Mutating a minibinder against heat shock protein Hsp15

Target, Hsp15: MSEGETQKLRLDKWLWYARFFKTRTLASTVVSAGHVRVNRQPIKKPGHMIKPGDVITFPQGPHIRVIEILGLSDRRGPAVEAQQLYNDLDPPQPRAREEQFDVARRDKGAGRPTKKERRDTDQLRSAW

Starting binder: MDELDRALAAFIRRNGADYDEFYEVYLRNRERIRRLYGGASSPEEAAMKMALYIQYLIDEEEQ

Computed backbone of the complex, before any changes:
Amino acid sequence: MSEGETQKLRLDKWLWYARFFKTRTLASTVVSAGHVRVNRQPIKKPGHMIKPGDVITFPQGPHIRVIEILGLSDRRGPAVEAQQLYNDLDPPQPRAREEQFDVARRDKGAGRPTKKERRDTDQLRSAW
Amino acid sequence: MDELDRALAAFIRRNGADYDEFYEVYLRNRERIRRLYGGASSPEEAAMKMALYIQYLIDEEEQ
Repeated sequence: MSEGETQKLRLDKWLWYARFFKTRTLASTVVSAGHVRVNRQPIKKPGHMIKPGDVITFPQGPHIRVIEILGLSDRRGPAVEAQQLYNDLDPPQPRAREEQFDVARRDKGAGRPTKKERRDTDQLRSAW
Repeated sequence: MDELDRALAAFIRRNGADYDEFYEVYLRNRERIRRLYGGASSPEEAAMKMALYIQYLIDEEEQ
């Protein structure tokens, strides 16, 4: 390995290797939709090259993740290996999950199942 | 099965995710997921957002 060369990796591959997305195709789709920022700039090219030191920002559930890239990889390894690839600069607070429930509670009348909803569920099962 | 359901199923298949796991989580949370993310600018955008939320719920259970 030549000293002084900075290794780089595609954004979509890295997101998948670091286990932020279940598949590489999902990571590519999210990047193309404009939901990922690299160093504060929105990036729509899944093949955008990233390197250690870059900071990636993206939504995950009710949270916005702020992730510093620490390393690259040549494979999607187990979770403990993936966790070594990044530093979480703004880890989710314990209360963030409770705020998620508060949003869901605001629509209390909408939670009751109806006959149409049961039929829709049966149709979904059949299509699955 | 409506346009959102079809779009979500197609998205999940296209992305190679575990159908059984996503399907079960979606069924348990269908009304909430659709309320939160089903109103995007297109069914494809909604399907992506719903799938991402389902993935988040799955990851939370694995913690």

The site on Hsp15 includes a helix bearing Thr25, Leu26, Thr29, Val30 and Ala33, flanked by the Phe20 to Thr23 loop and His35. It also takes in the target's Gln60 to His63 stretch and its C-terminal Arg125 and Trp128. The binder has 63 residues in three helices.

All structures and binding outcomes here are computed, not measured. Each candidate is made from and compared with the reference, the best design so far, which is initially the starting binder. Mutations are always in the binder.

1. Q: Arg32 in helix 2 grazes target Ala104, and Glu62 in helix 3 forms a salt bridge with target Lys22. Do phenylalanine in place of Arg32 and glycine in place of Glu62 reduce the binder's hold? A: Yes, the predicted hold is reduced, and the reference stays. No reliable pose emerges. Losing the salt bridge or loosening the helix with glycine could contribute, but neither mutation is isolated.

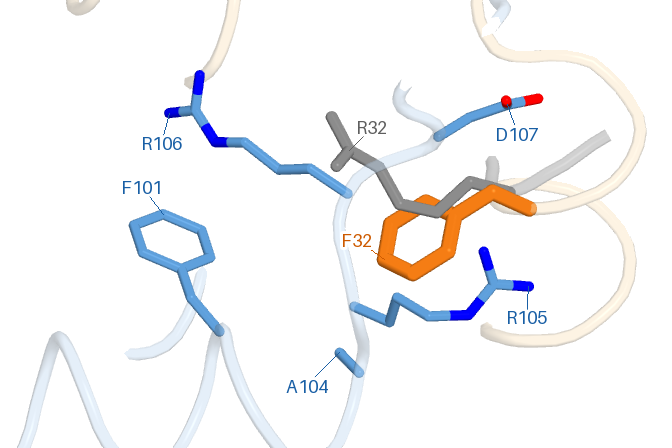
Phenylalanine (orange) in place of Arg32 (gray), with target residues in blue, including Phe101, Ala104 and Arg105. Dashes in these pictures mark polar contacts in a single prediction; some don't hold up in repeat predictions, and the text doesn't count them.

2. Q: Tyr23 in helix 2 lies against target Leu124, Arg125 and Trp128 and hydrogen-bonds to that arginine. Predict the effect of phenylalanine in place of Tyr23 on complex formation. A: It is predicted to be about unaffected, so the reference stays. The ring keeps its packing, but its hydrogen bonding disappears, as does a bond from binder Arg13 to the backbone of target Ala127. The hydroxyl appears dispensable.

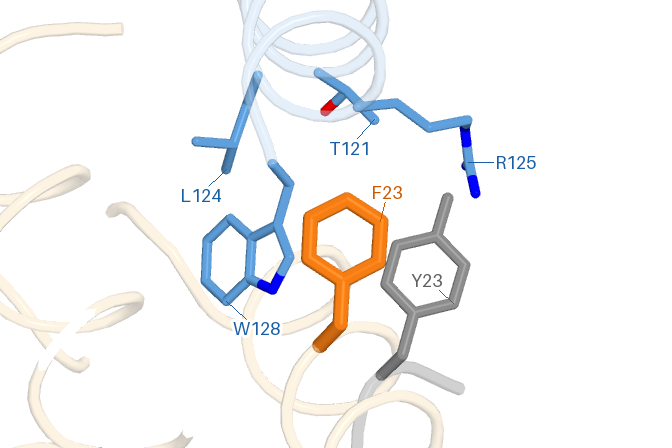
Phenylalanine in place of Tyr23, with target Leu124, Arg125 and Trp128.

3. Q: In helix 3, Glu45 brushes target His35, and Tyr56 rests on target Gln60 to His63. Do threonine in place of Glu45 and serine in place of Tyr56 gain affinity? A: No, predicted affinity falls sharply, and both are discarded. The binder cannot be placed with confidence. Serine probably cannot cover the surface the ring did, though Thr45 may share the blame.

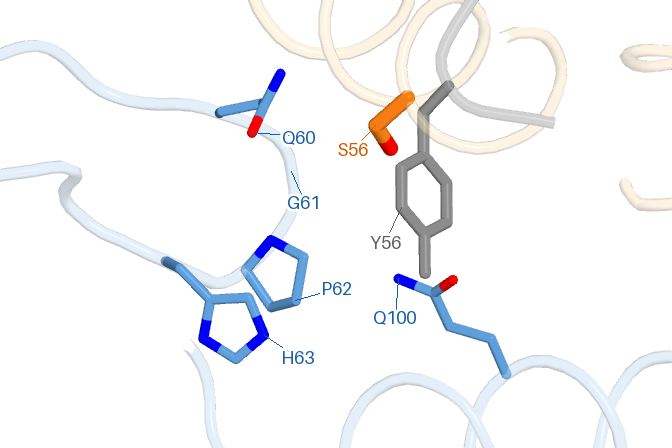
Serine in place of Tyr56, with target Gln60 to His63.

4. Q: Ile12 in helix 1 packs against target Trp128. Does tyrosine in place of Ile12 loosen the hold? A: Yes, the modelled hold is weaker, so isoleucine stays. The new pose is uncertain. A longer ring with a polar tip may fit poorly where a compact hydrophobic side chain met the tryptophan.

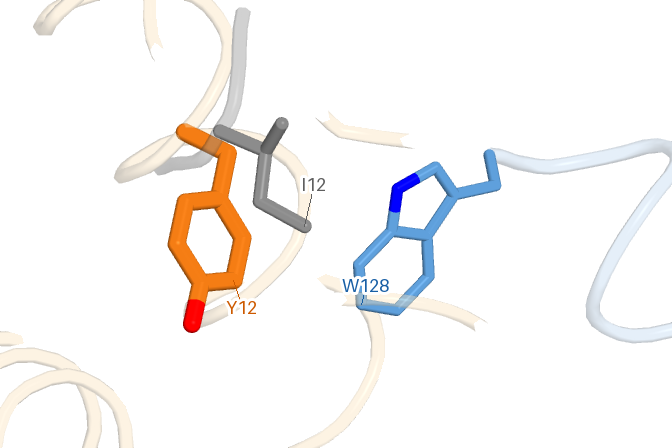
Tyrosine in place of Ile12, with target Trp128.

5. Q: Leu36 in helix 2 has no lasting target contact. Predict how methionine in place of Leu36 affects complex formation. A: It is predicted to change little, and the reference stands. Methionine also stays off the target, so this hydrophobic exchange probably goes unnoticed at the interface.

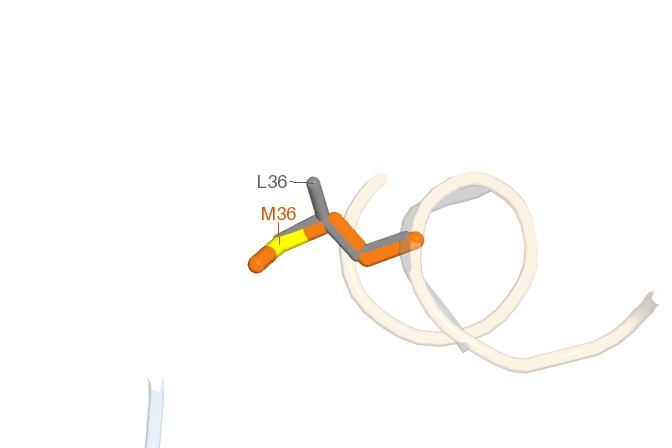
Methionine in place of Leu36, with the old binder laid onto the new pose and no target residue near enough to draw.

6. Q: Lys49 in helix 3 just reaches target His35. Is arginine in place of Lys49 a gain-of-affinity mutation? A: Yes, predicted affinity improves, and this candidate becomes the reference. Arginine keeps the positive charge and the same faint contact, while binder Arg13 loses its hydrogen bond to the backbone of target Ala127. These contacts do not explain the gain.

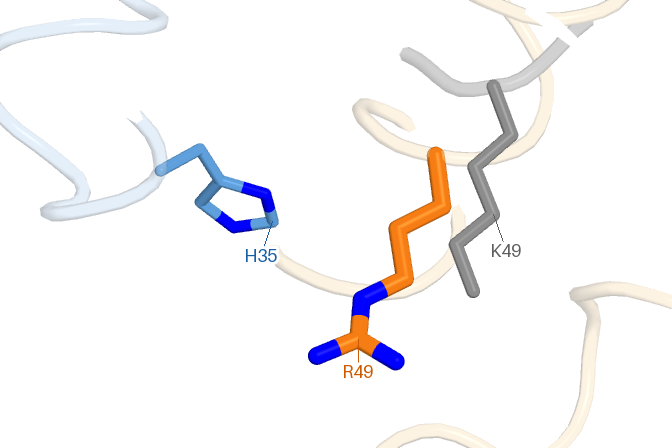
Arginine in place of Lys49, with target His35.

7. Q: Phe11 in helix 1 sits against target Leu26 and Thr29, while Arg32 now makes no consistent contact. Do isoleucine in place of Phe11 and glutamate in place of Arg32 reduce the hold? A: Yes, the predicted hold is greatly reduced, and the pair is dropped. No dependable pose results. Isoleucine may lack the ring's reach across the target helix, but this candidate cannot separate the mutations.

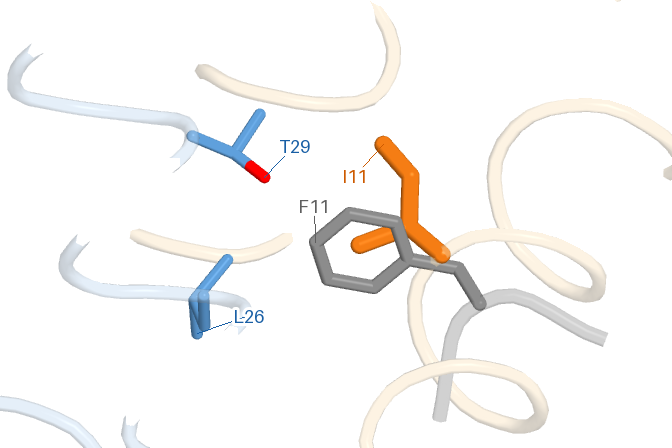
Isoleucine in place of Phe11, with target Leu26 and Thr29.

8. Q: Arg32 remains clear of the target, and Tyr56 covers target Gln60 to His63. Predict complex formation with leucine in place of Arg32 and threonine in place of Tyr56. A: It is predicted to be disfavoured, so neither is kept. The pose shifts: Thr56 packs only against target Gln60, Leu32 grazes target Gln100, and binder Tyr37 settles on target Gly61. Lost aromatic coverage is a plausible cause, though not isolated.

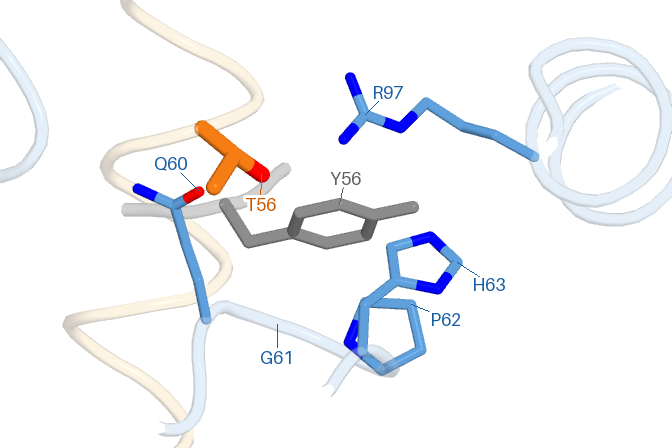
Threonine in place of Tyr56, with target Gln60 to His63 and Arg97.

9. Q: Asp5 in helix 1 skims target Trp128, and Arg32 has no regular target partner. Do glutamate in place of Asp5 and glutamate in place of Arg32 gain affinity? A: Yes, computed affinity improves, and both enter the reference. Neither glutamate contacts the target steadily, so the cause is unclear. Since Glu32 is tolerated here, Ile11 looks the likelier culprit in candidate 7.

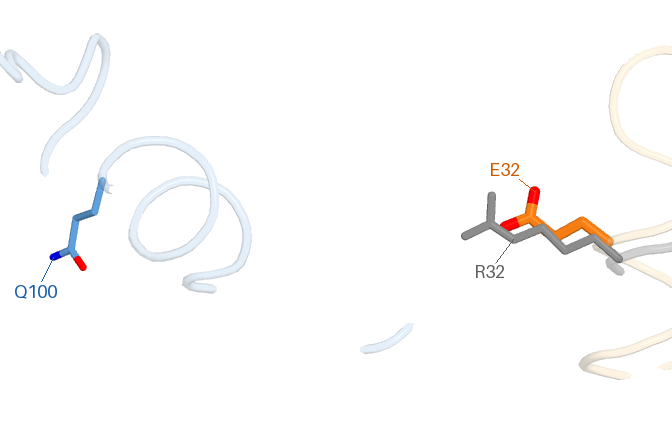
Glutamate in place of Arg32, with target Gln100.

10. Q: Leu52 in helix 3 nestles among target Phe21, Leu26 and Val30. Does tryptophan in place of Leu52 weaken the hold? A: Yes, the expected hold is far weaker, and leucine stays. No trustworthy pose is found. This hydrophobic patch probably has room for leucine but not for a bulky double ring.

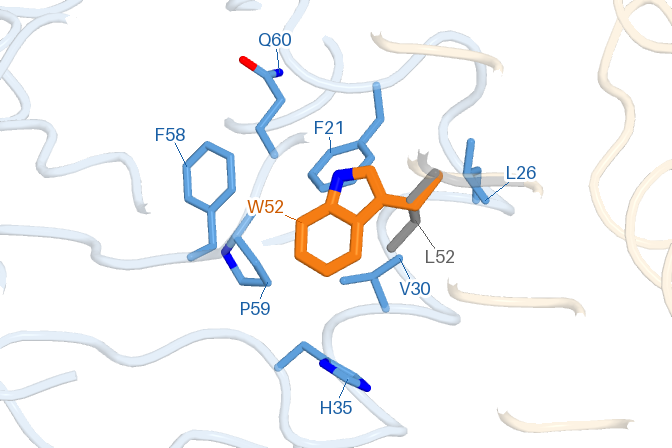
Tryptophan in place of Leu52, laid onto the earlier pose, with target Phe21, Leu26 and Val30.

11. Q: Glu3 in helix 1 lacks a steady target contact, and Met48 in helix 3 lies across target Val30, Ala33 and His35. Predict complex formation with arginine in place of Glu3 and leucine in place of Met48. A: It is predicted to be disfavoured, and the reference stays. Leu48 only brushes those residues and target Thr29. Branched leucine may follow this surface less well than flexible methionine, although the charge reversal could also matter.

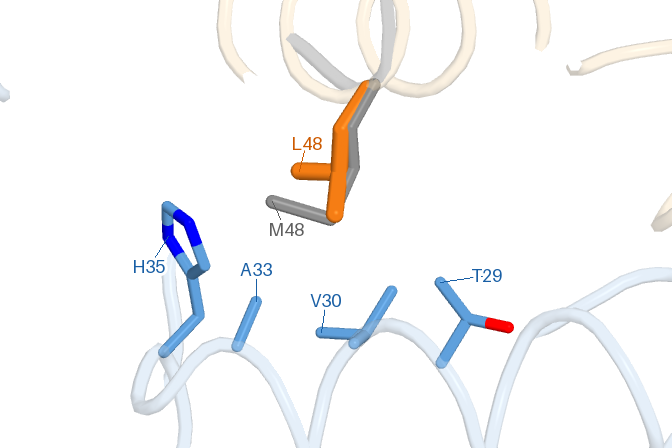
Leucine in place of Met48, with the old binder laid onto the new pose, beside target Val30, Ala33 and His35.

12. Q: Asn15 in helix 1 contacts target Thr25, Leu26 and Thr29, hydrogen-bonding to the last and, through its own backbone, to target Thr23. Is aspartate in place of Asn15 a gain-of-affinity mutation? A: No, predicted affinity drops steeply, so asparagine stays. The pose is unresolved. Aspartate is similar in size, so the likely trouble is losing the amide's hydrogen-bond donor or partly burying a charge.

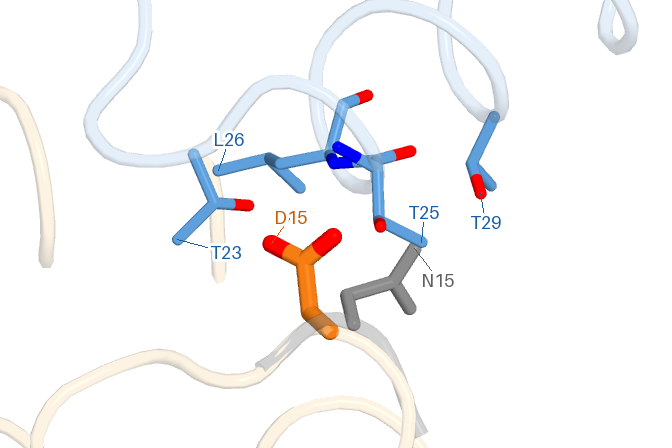
Aspartate in place of Asn15, laid onto the earlier pose, with target Thr23, Thr25, Leu26 and Thr29.

13. Q: Tyr37 in helix 2 lightly touches target Gly61 and Pro62, while Met48 covers target Val30, Ala33 and His35. Do leucine in place of Tyr37 and tyrosine in place of Met48 reduce the hold? A: Yes, the modelled hold is much reduced, and both are rejected. No reliable pose emerges. A rigid ring may crowd methionine's patch, but either mutation could be responsible.

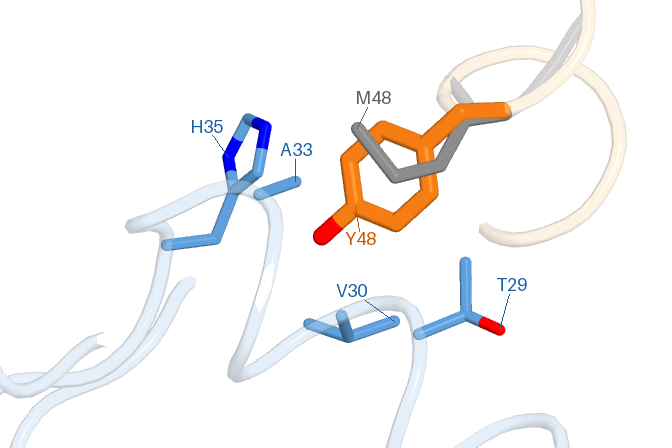
Tyrosine in place of Met48, laid onto the earlier pose, with target Val30, Ala33 and His35.

14. Q: Ala9 in helix 1 has no persistent target contact in this reference. Predict the effect of arginine in place of Ala9 on complex formation. A: It is predicted to be roughly unaffected, and alanine stays. The pose shifts, yet arginine finds no steady partner, which suggests that it remains in solvent.

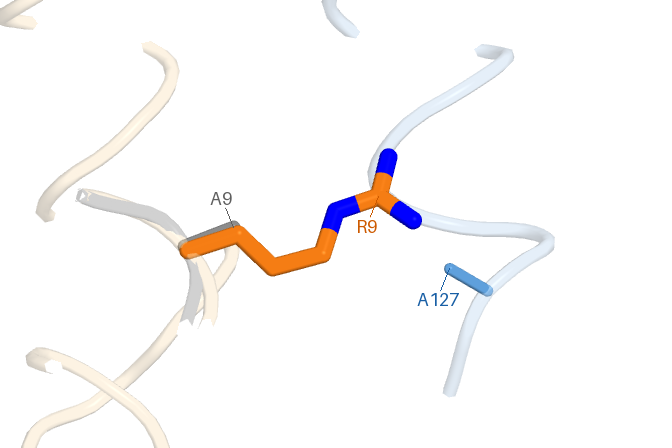
Arginine in place of Ala9, with the old binder laid onto the new pose, beside target Ala127.

15. Q: Tyr37 only grazes target Gly61 and Pro62. Is phenylalanine in place of Tyr37 a gain-of-affinity mutation? A: No, predicted affinity is greatly reduced, and tyrosine stays. Phenylalanine still brushes target Gly61, and so small a contact change does not explain the loss. The hydroxyl might support the binder's own structure, and its removal could also have hurt candidate 13.

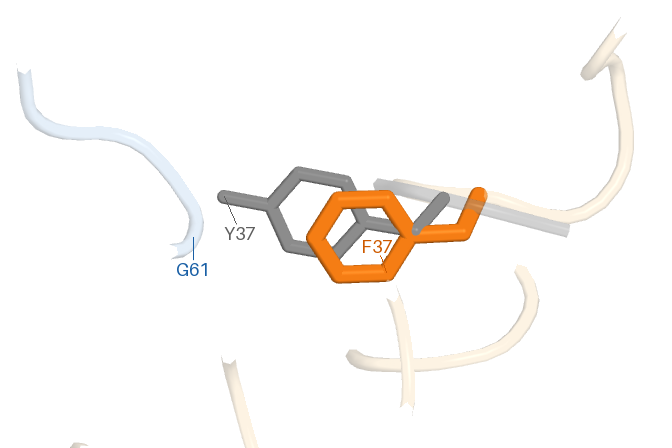
Phenylalanine in place of Tyr37, with the old binder laid onto the new pose, beside target Gly61.

16. Q: Ala17, in the loop after helix 1, just reaches target Thr23. Does leucine in place of Ala17 reduce the hold? A: No, the predicted hold becomes far firmer, making this candidate the reference. Leu17 packs against target Leu26. The larger side chain probably extends the hydrophobic cluster that binder Phe11 and Leu52 form around that residue.

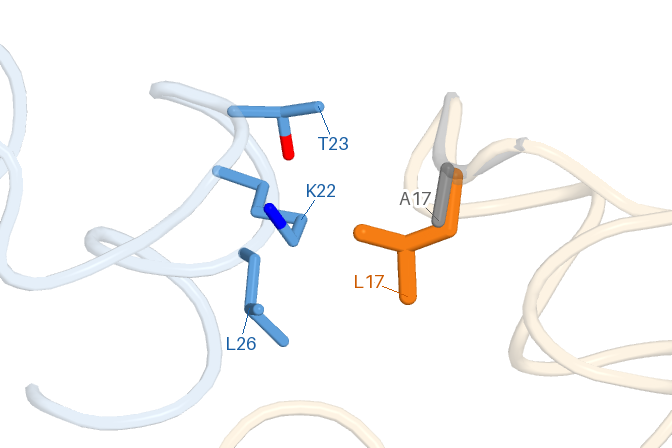
Leucine in place of Ala17, with the old binder laid onto the new pose, beside target Lys22, Thr23 and Leu26.

17. Q: Tyr19 in helix 2 leans on target Trp128 and hydrogen-bonds to its backbone. Predict complex formation with lysine in place of Tyr19. A: It is predicted to be about the same, so the reference stands. Lysine loses the hydrogen bond but keeps the packing, suggesting that its long side chain can stand in for the ring.

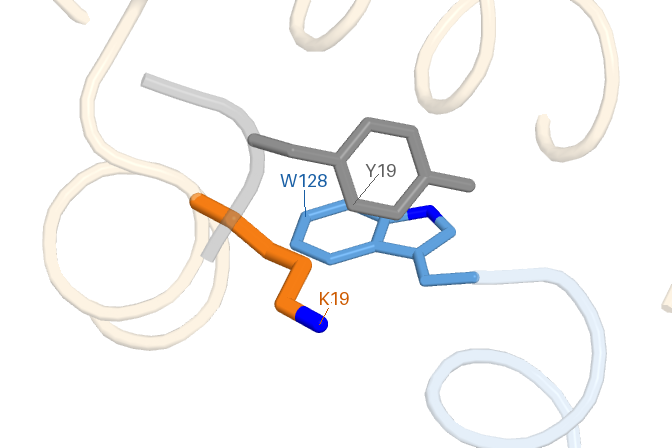
Lysine in place of Tyr19, with target Trp128.

18. Q: Tyr56 now rests on target Gly61, Pro62 and His63. Is glutamine in place of Tyr56 a gain-of-affinity mutation? A: No, it reduces computed affinity and is not kept. Glutamine only skims target Gln60 to His63, and a new salt bridge from binder Glu60 to target Arg97 apparently cannot compensate. As candidates 3 and 8 also suggest, this stretch seems to prefer a broad ring to a smaller polar group.

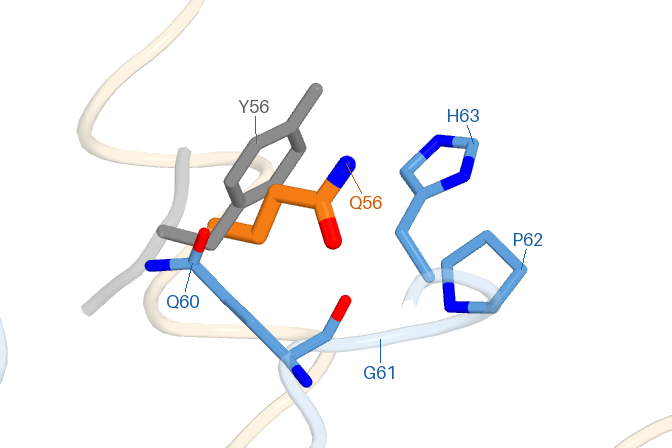
Glutamine in place of Tyr56, with target Gln60 to His63.

The best design is candidate 16, which carries Glu5, Leu17, Glu32 and Arg49. It is predicted to bind far better than the start, with a confidently modelled interface.

Final binder: MDELERALAAFIRRNGLDYDEFYEVYLRNREEIRRLYGGASSPEEAAMRMALYIQYLIDEEEQ

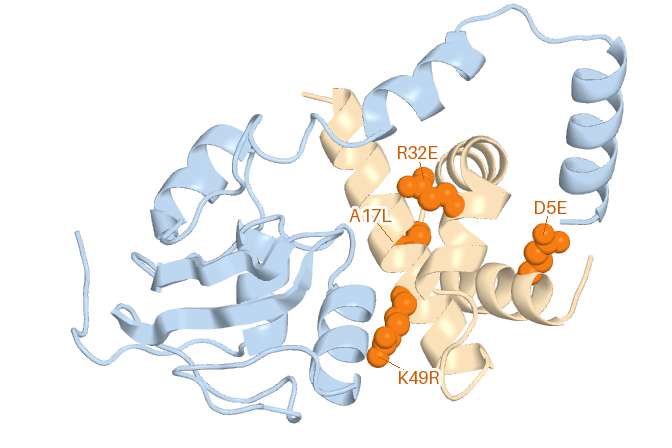
The final complex, with the target pale blue, the binder pale orange and side chains that differ from the start as orange spheres.

The predictions favour a binder that fits hydrophobic side chains closely around the target helix. Phe11, Leu17 and Leu52 gather on target Leu26, and flexible Met48 spans target Val30, Ala33 and His35. They also favour a neutral amide at binder position 15, an aromatic ring at 56 against target Gly61 to His63, and tyrosine at 37. Arg49 and the Glu5 and Glu32 pair are favoured too, for reasons the contacts do not reveal.

In the final model, binder Gln55 hydrogen-bonds to the backbone of target Phe20 and Lys22, and binder Asp59 forms a salt bridge with that lysine, though neither position is tested. Target Trp128 is surrounded by binder residues including Ile12, Tyr19 and Tyr23, and either tyrosine can give up its hydrogen bonding at little predicted cost.

The predictions argue against tryptophan at binder position 52, tyrosine at 12, aspartate at 15, removing the hydroxyl at 37 and smaller polar residues at 56. Replacing Phe11, Met48 or Glu62 also looks risky, though that evidence comes only from paired mutations.